The target is an ArsR family transcriptional regulator from Thermoprotei.

Target sequence: MSVLLTSRGRYKILKVIYDYGEVNISRIARETGLNYSYVRKYLNELKSAGIVNERIFGRAKMYSINYTSSKALLVRDLLKVLDEVES

Starting nanobody, numbered sequentially along the chain: QVQLQESGGGLVQPGGSLRLSCAASGSISSIDVEGWYRQAPGKQRELVAAILSDGNTPYADSVKGRFTISRDNAKNTVYLQMNSLKPEDTAVYYCTALSLRDIEFYWGQGTQVTVSS

Co-folded model of the target and the binder:
Amino acid sequence: MSVLLTSRGRYKILKVIYDYGEVNISRIARETGLNYSYVRKYLNELKSAGIVNERIFGRAKMYSINYTSSKALLVRDLLKVLDEVES
Amino acid sequence: QVQLQESGGGLVQPGGSLRLSCAASGSISSIDVEGWYRQAPGKQRELVAAILSDGNTPYADSVKGRFTISRDNAKNTVYLQMNSLKPEDTAVYYCTALSLRDIEFYWGQGTQVTVSS
């Protein structure tokens, strides 16, 4: 599974975004240890599904949870509970 | 598509126990997270417990030590064992499933749990 983005990998991407509040892709890749192109692909899917917002800040693209999305609020609920366990 | 069917709700006295069940059918191979939400009248929904595909089982602080989530993979069924029930546990409990790959959430219809003397 190290070649493909796993369910655990997808969770890690979301958790990094949640923990930072707003974060660029390079930081996400570094914090998760995941392949950069897989992170970029999943971020595009998350953006298209309305789970994250993308904001341009200077030369960087910044990602944050889209709290106006009902699906994103459910993801946030899961991340809150998991944060309590893992911290 | 995934279908979820809850059962096991009811009326119970404080200190009592109930076991909720959630049977899953359909395209279940893509499901990454299964869990239970609850919503009391006039309150926001609350994620109570979840079970991840890697076996991690997080709980809300309000239920830790009292509730246990488990899965029977042969039956595609998730259970919530609720012990030492309190009046504040009164709510409609919803089974949920999440595909992180497909970015899809699935919900059951809910089962009422009432804790009252």
């Amino acid at each position: 599974m190290s070649v493909l983005l796993t369910s655990r990998g997808r969770y890690k991407i979301l958790k990094v975004i949640y923990d930072y509040g707003e974060v660029n892709i390079s930081r996400i890749a570094r914090e998760t240890g995941l392949n950069y192109s897989y992170v970029r692909k999943y971020l595009n899917e998350l953006k298209s599904a309305g789970i994250v917002n993308e904001r341009i800040f200077g030369r960087a693209k910044m990602y944050s949870i889209n709290y106006t999305s009902s699906k994103a609020l459910l993801v946030r609920d899961l991340l809150k509970v998991l944060d309590e366990v893992e911290s | 598509q995934v279908q979820l069917q809850e059962s096991g709700g009811g009326l119970v006295q404080p200190g009592g126990s109930l076991r909720l069940s959630c049977a899953a059918s359909g395209s279940i191979s893509s499901i990454d997270v299964e869990g239970w939400y609850r919503q009391a009248p006039g309150k926001q929904r609350e994620l109570v417990a979840a079970i991840l595909s890697d076996g991690n089982t997080p709980y809300a602080d309000s239920v830790k030590g009292r509730f246990t989530i488990s899965r029977d993979n042969a039956k595609n069924t998730v259970y919530l064992q609720m012990n030492s029930l309190k009046p504040e546990d009164t709510a409609v409990y919803y089974c949920t499933a999440l595909s992180l790959r497909d970015i899809e959430f699935y919900w059951g219809q809910g089962t009422q749990v009432t804790v009252s003397s």

All the structures and binding outcomes described here were computed, not measured.

## Candidate 1: D32->A + P58->L

The binder's D32, in CDR1, hydrogen-bonded to target S7, while P58, in CDR2, rested against target V81, L82 and V85. Following D32->A + P58->L, predicted binding was reduced, so the starting design remained the parent sequence. No reliable complex emerged. Alanine cannot make that side-chain hydrogen bond, but either substitution could have been responsible.

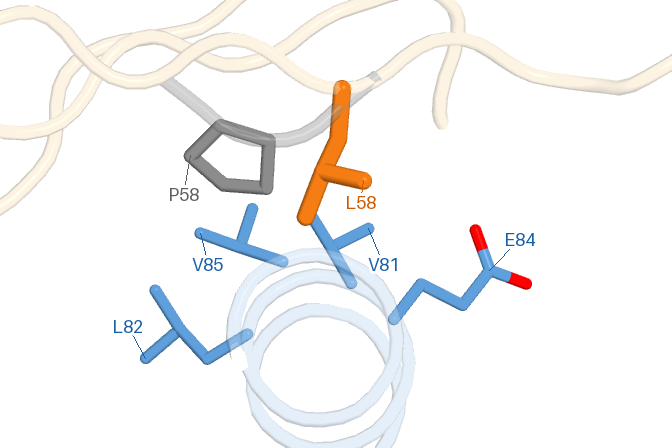
P58->L near target V81, L82, E84 and V85, with the old side chain gray, the new one orange and target residues blue. Each close-up shows one of several predicted models, with close polar atoms joined by dashes; the text follows the consensus of the predictions, so the two can differ.

## Candidate 2: N56->T + I103->L

N56, in CDR2, only grazed target L82, V85 and E86. I103, in CDR3, sat among target E45, L46, A49 and I51, its backbone hydrogen-bonded to target K71. The N56->T + I103->L variant was predicted to bind more avidly and became the parent sequence.

L103 kept those contacts and reached target Y42, T56 stayed peripheral, and binder Y37 gained a hydrogen bond to target D77. Leucine may fit this largely nonpolar patch better, though neither substitution was tested alone.

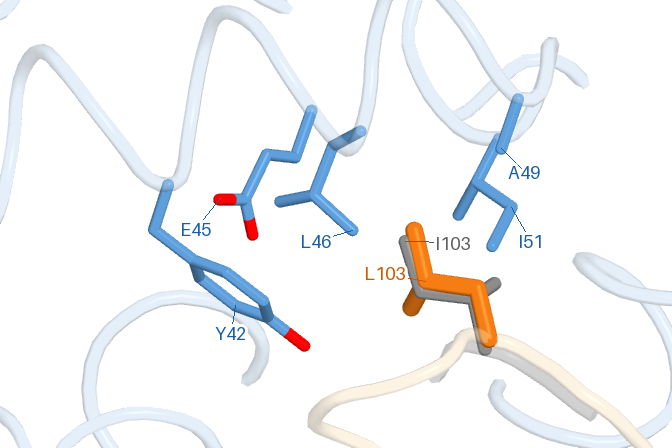
I103->L among target Y42, E45, L46, A49 and I51.

## Candidate 3: R101->L

R101, in CDR3, lay against target R10. In this model, R101->L left the binder worse at binding, and it was dropped. Leucine still touched R10, so the contacts do not explain the loss.

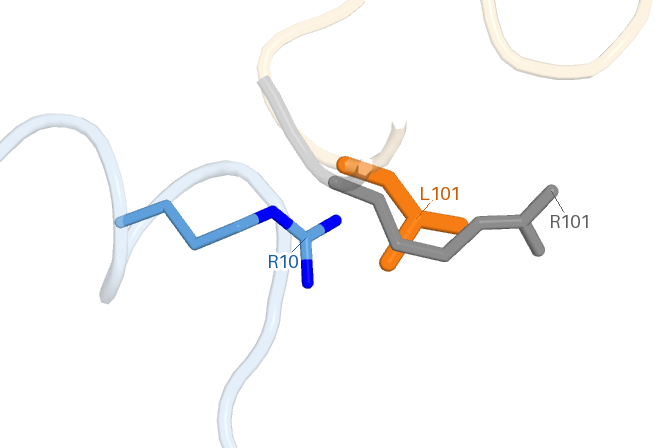
R101->L beside target R10.

## Candidate 4: D32->P + L100->I

D32 bonded to target S7. L100, in CDR3, pressed against target R10 and Y11, with a backbone hydrogen bond to target Y42. With D32->P + L100->I, the modelled binder held the target much less tightly, and the parent sequence stood. The binding geometry was uncertain, but proline removes D32's polar group and may have strained CDR1.

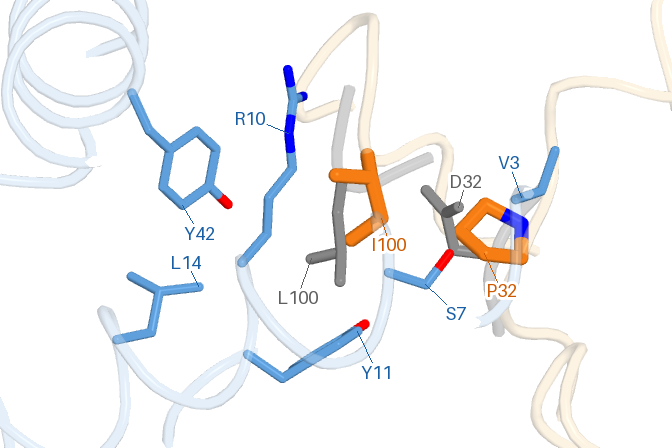
D32->P + L100->I with target V3, S7, R10, Y11, L14 and Y42.

## Candidate 5: D32->T + L52->F

Here the binder's contact with target S7 through D32 was changed along with L52, a CDR2 residue touching target L82. Predicted affinity after D32->T + L52->F was reduced, and neither was kept. Again, no dependable pose was found. This was common to all the D32 replacements, hinting that aspartate mattered, although each came with another substitution.

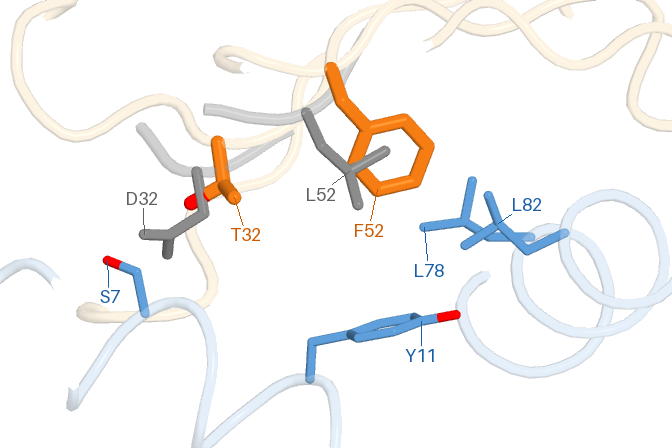
D32->T + L52->F with target S7, Y11, L78 and L82.

## Candidate 6: L98->F

L98, in CDR3, had no consistent contact with the target. Following L98->F, computed binding was enhanced, giving a new parent sequence. The larger ring reached target V75, probably covering hydrophobic surface that leucine had left open. The gain came even though binder Y37 lost contact with target D77 and binder D32 packed less closely on target S7.

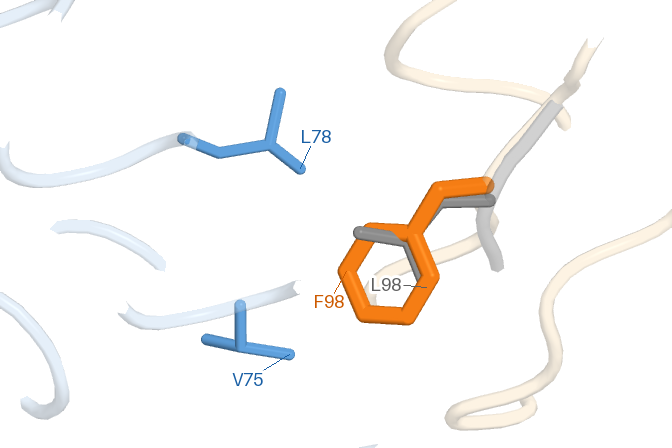
L98->F beside target V75 and L78.

## Candidate 7: L100->D

L100 offered a nonpolar side chain to target R10 and Y11. The L100->D variant was expected to bind less avidly than the parent sequence and was set aside.

Aspartate formed a salt bridge with R10 and a hydrogen bond to target Y42, but no longer packed on Y11. Binder D32, F98 and R101 also lost contacts, while Y37 regained its own. The charge pair apparently did not repay the lost packing and the cost of stripping water from a carboxylate.

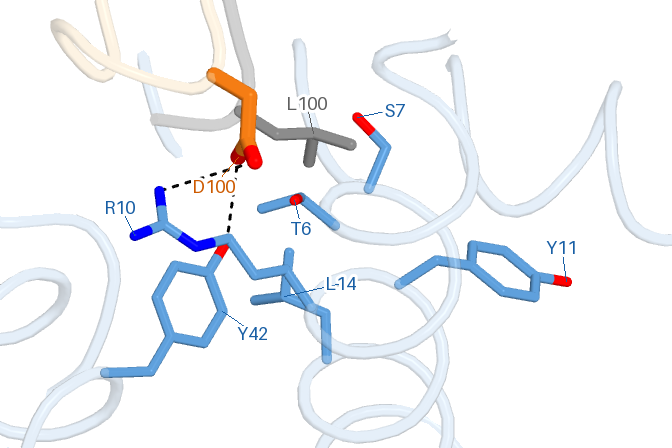
L100->D with target T6, S7, R10, Y11, L14 and Y42.

## Candidate 8: L52->Y + P58->G

In CDR2, L52 touched target L82, and P58 lay on target V81, L82 and V85. In this model, L52->Y + P58->G made the binder far better at binding, and both entered the parent sequence.

Y52 packed on target Y11 and L82 and hydrogen-bonded to the side chain of target S7 and the backbone of S7 and R8. G58 made little contact, binder A50 settled against L82, and binder Y37 re-engaged target D77. Tyrosine suits a site where nonpolar surface borders polar groups, and glycine may have let the binder sit closer, but their contributions were not separated.

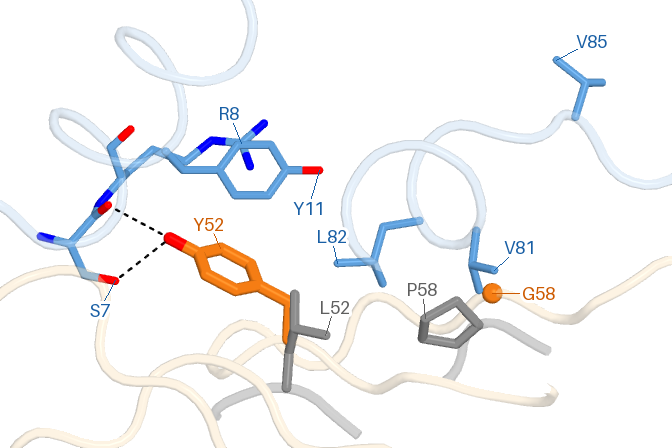
L52->Y + P58->G with target S7, R8, Y11, V81, L82 and V85.

## Candidate 9: G58->Y

G58 only brushed target V81 and L82. With G58->Y, the binder was predicted to bind much less tightly, so glycine stayed. The ring packed on target V81 and E84, but binder L47 lost target L78, A50 lost target L82, and Y52 lost its bond to the target S7 backbone. Bulk here probably pushed neighboring residues out of place.

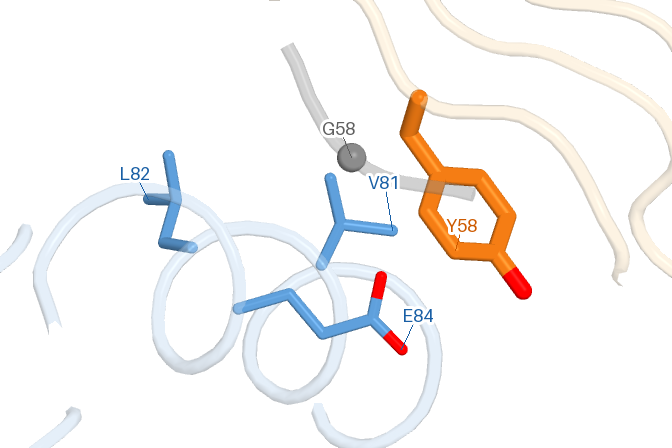
G58->Y beside target V81, L82 and E84.

## Candidate 10: V33->G + Y52->P

V33, in CDR1, touched target L78, while Y52 linked target S7, R8, Y11 and L82. Computed affinity after V33->G + Y52->P fell sharply, and the pair was discarded. G33 made no lasting contact, and P52 retained only L82. Losing nonpolar packing and the tyrosine's hydrogen bonds together likely explains the drop.

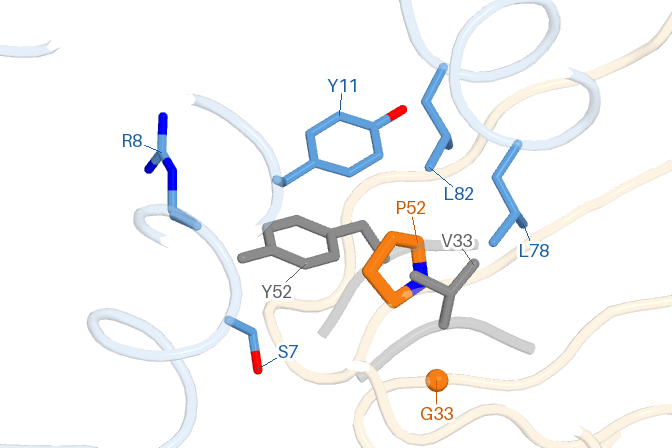
V33->G + Y52->P with target S7, R8, Y11, L78 and L82.

## Candidate 11: A50->K

A50, in CDR2, sat against target L82. Following A50->K, predicted binding was greatly reduced, and alanine was retained. Lysine packed on target V81 and L82 and bonded to the backbone of target L78, but binder Y52 lost its bonds to target S7, as did Y37 to target D77. A long, charged side chain seemed ill suited to this tight, nonpolar spot.

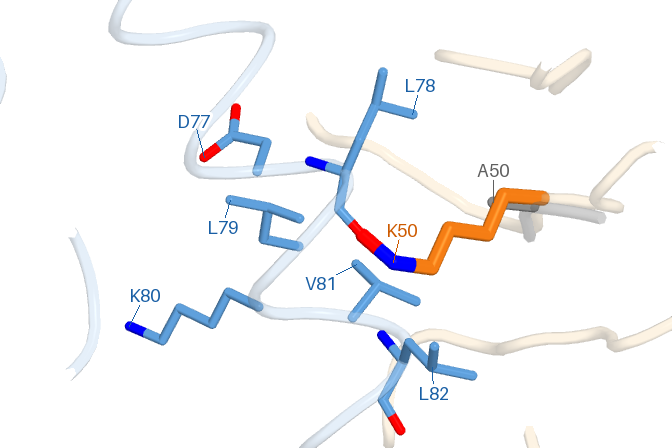
A50->K with target D77, L78, L79, K80, V81 and L82.

## Candidate 12: D54->E + L100->W

D54, in CDR2, made only glancing contact with target R8 in this parent sequence, and L100 rested on target R10 and Y11. The D54->E + L100->W variant was predicted to bind far less avidly and went no further.

E54 formed a salt bridge with R8, and W100 extended to target L14 and L46. However, binder Y52 lost its hydrogen bonds to target S7 and R8, and L100's backbone bond to target Y42 was gone. Either larger side chain may have disturbed the existing fit.

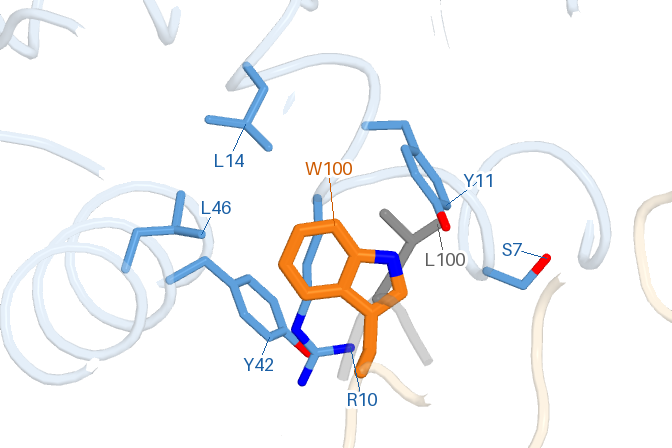
L100->W with target S7, R10, Y11, L14, Y42 and L46.

## Candidate 13: L103->K + E104->P

In CDR3, L103 nestled among target Y42, E45, L46, A49 and I51, while E104 formed a salt bridge with target K71. In this model, L103->K + E104->P left the binder far worse at binding, and the parent sequence was unchanged.

The binder shifted, and both new residues made only backbone hydrogen bonds to K71. Removing the hydrophobic anchor and the charge pair together probably unseated the loop.

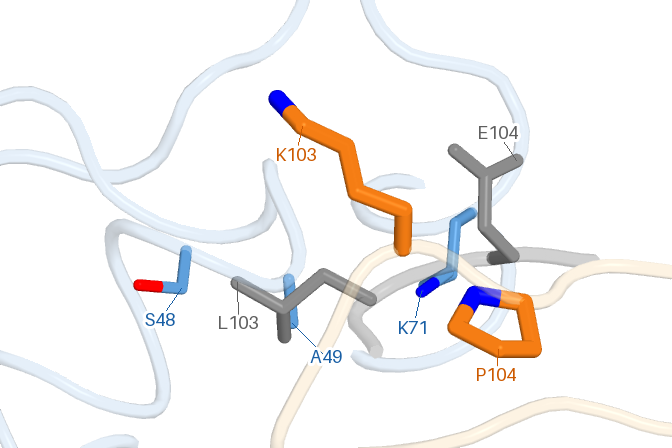
L103->K + E104->P near target S48, A49 and K71, with the old binder overlaid on the new pose.

## Candidate 14: F98->I + L100->P

F98 now covered target V75 and L78, and L100 met target R10, Y11 and Y42. With F98->I + L100->P, the modelled binder held on much less tightly, so neither was adopted. No trustworthy pose was obtained. Isoleucine's shorter reach and proline's constrained backbone are both plausible causes.

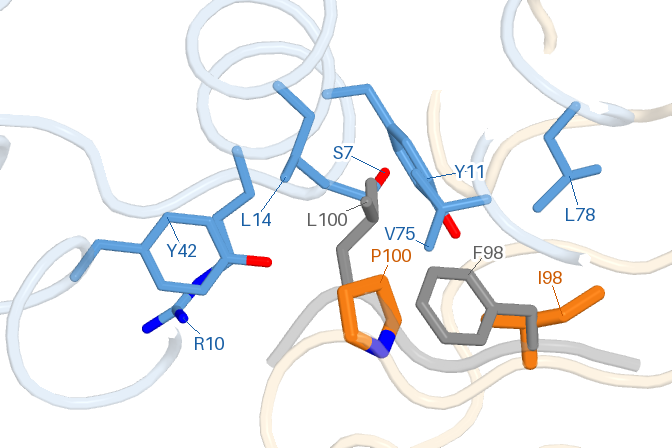
F98->I + L100->P with target S7, R10, Y11, L14, Y42, V75 and L78.

## Candidate 15: L103->Y

L103 occupied the patch formed by target Y42, E45, L46, A49 and I51. Predicted affinity after L103->Y was much lower, and leucine stayed. Tyrosine kept the backbone bond to target K71 but packed only on L46 and I51, while binder Y52 lost its bond to the target S7 side chain. The ring was probably too large and rigid for a site that accepted leucine and isoleucine.

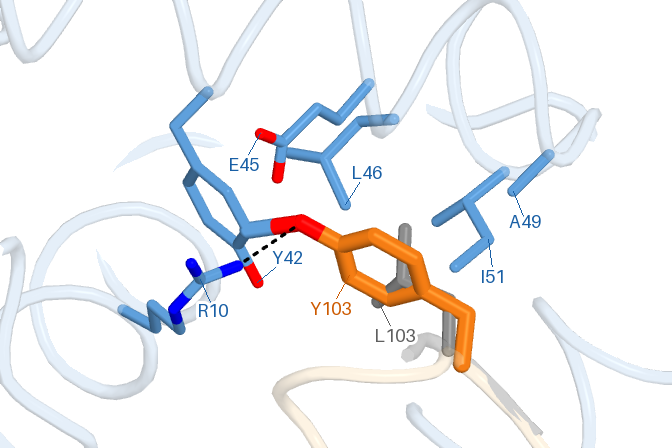
L103->Y with target R10, Y42, E45, L46, A49 and I51.

## Candidate 16: L100->I

L100 packed on target R10 and Y11 and bonded through its backbone to target Y42. Following L100->I, computed binding was reduced, and the substitution was not kept. The contacts were the same and offer no explanation, though branching nearer the backbone may fit less comfortably.

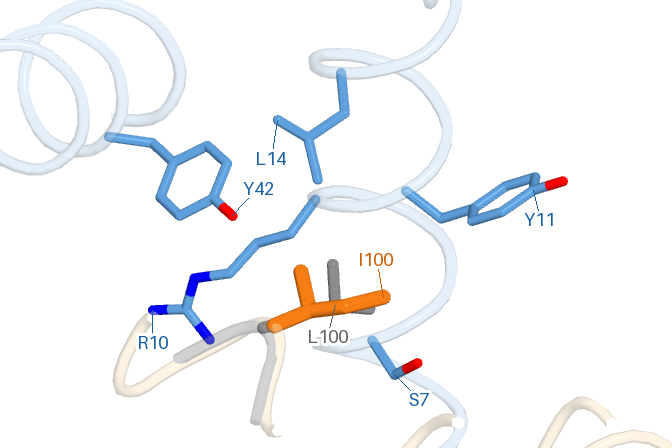
L100->I with target S7, R10, Y11, L14 and Y42.

## Candidate 17: T56->S + F105->I

T56 skimmed target L82, while F105, in CDR3, spanned target K71, L74, V75 and L78. The T56->S + F105->I variant was expected to bind far less avidly and was dropped. S56 had no persistent contact, I105 reached only K71 and L74, and binder A50 and Y52 lost contacts too. Reduced coverage of the target helix is a likely cause, though serine may have contributed.

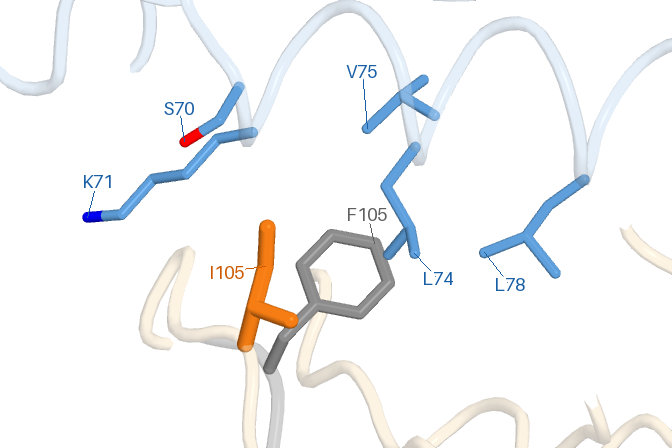
F105->I with target S70, K71, L74, V75 and L78.

## Candidate 18: A50->E + F105->I

A50 touched target L82, and F105 lay across target K71, L74, V75 and L78. In this model, A50->E + F105->I made the binder far worse at binding, leaving the parent sequence in place. The complex could not be modelled with confidence. A charge beside L82 and a smaller side chain at 105 could each have hurt.

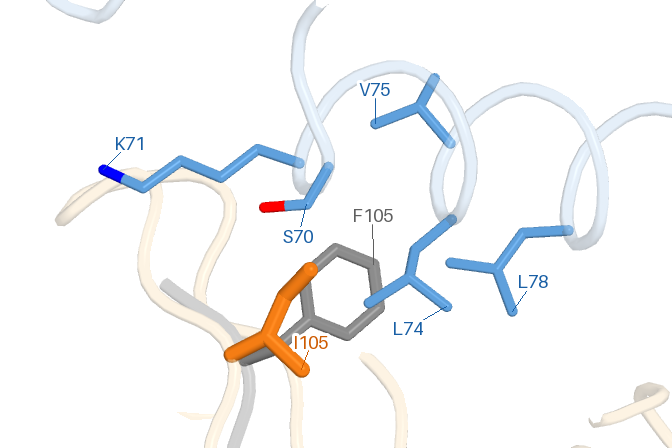
F105->I beside target S70, K71, L74, V75 and L78.

## What the predictions favor

The best design was candidate 8, carrying L52->Y + N56->T + P58->G + L98->F + I103->L. Its interface was modelled confidently, and it was predicted to bind far better than the starting nanobody.

Final sequence: QVQLQESGGGLVQPGGSLRLSCAASGSISSIDVEGWYRQAPGKQRELVAAIYSDGTTGYADSVKGRFTISRDNAKNTVYLQMNSLKPEDTAVYYCTAFSLRDLEFYWGQGTQVTVSS

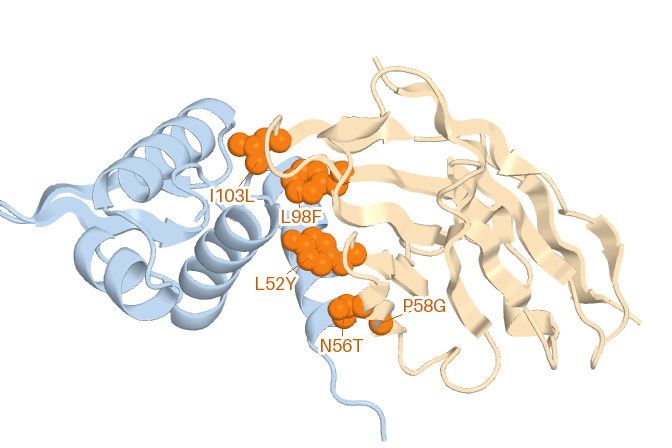
The final complex, with the target pale blue, the binder pale orange and side chains changed from the start as orange spheres.

The predictions favor close hydrophobic coverage of target L74, V75, L78, V81 and L82. The binder supplied it with phenylalanines at 98 and 105, supported by V33, Y37, L47 and W107. Leucine suited both binder position 100, against target R10 and Y11, and position 103, in the patch around target L46.

The favored polar contacts ran from binder Y52 to target S7 and R8, D32 to target S7, and E104 to target K71, although these residues were only changed in paired substitutions. Arginine was preferred to leucine at binder position 101.

The predictions argue for keeping binder positions 50 and 58 small, and against charge at 50, 100 or 103, aromatic bulk at 58, 100 or 103, and smaller side chains at 98 or 105. New contacts, even salt bridges, tended to accompany weaker predicted binding when they came at the expense of the existing packing or Y52's hydrogen bonds.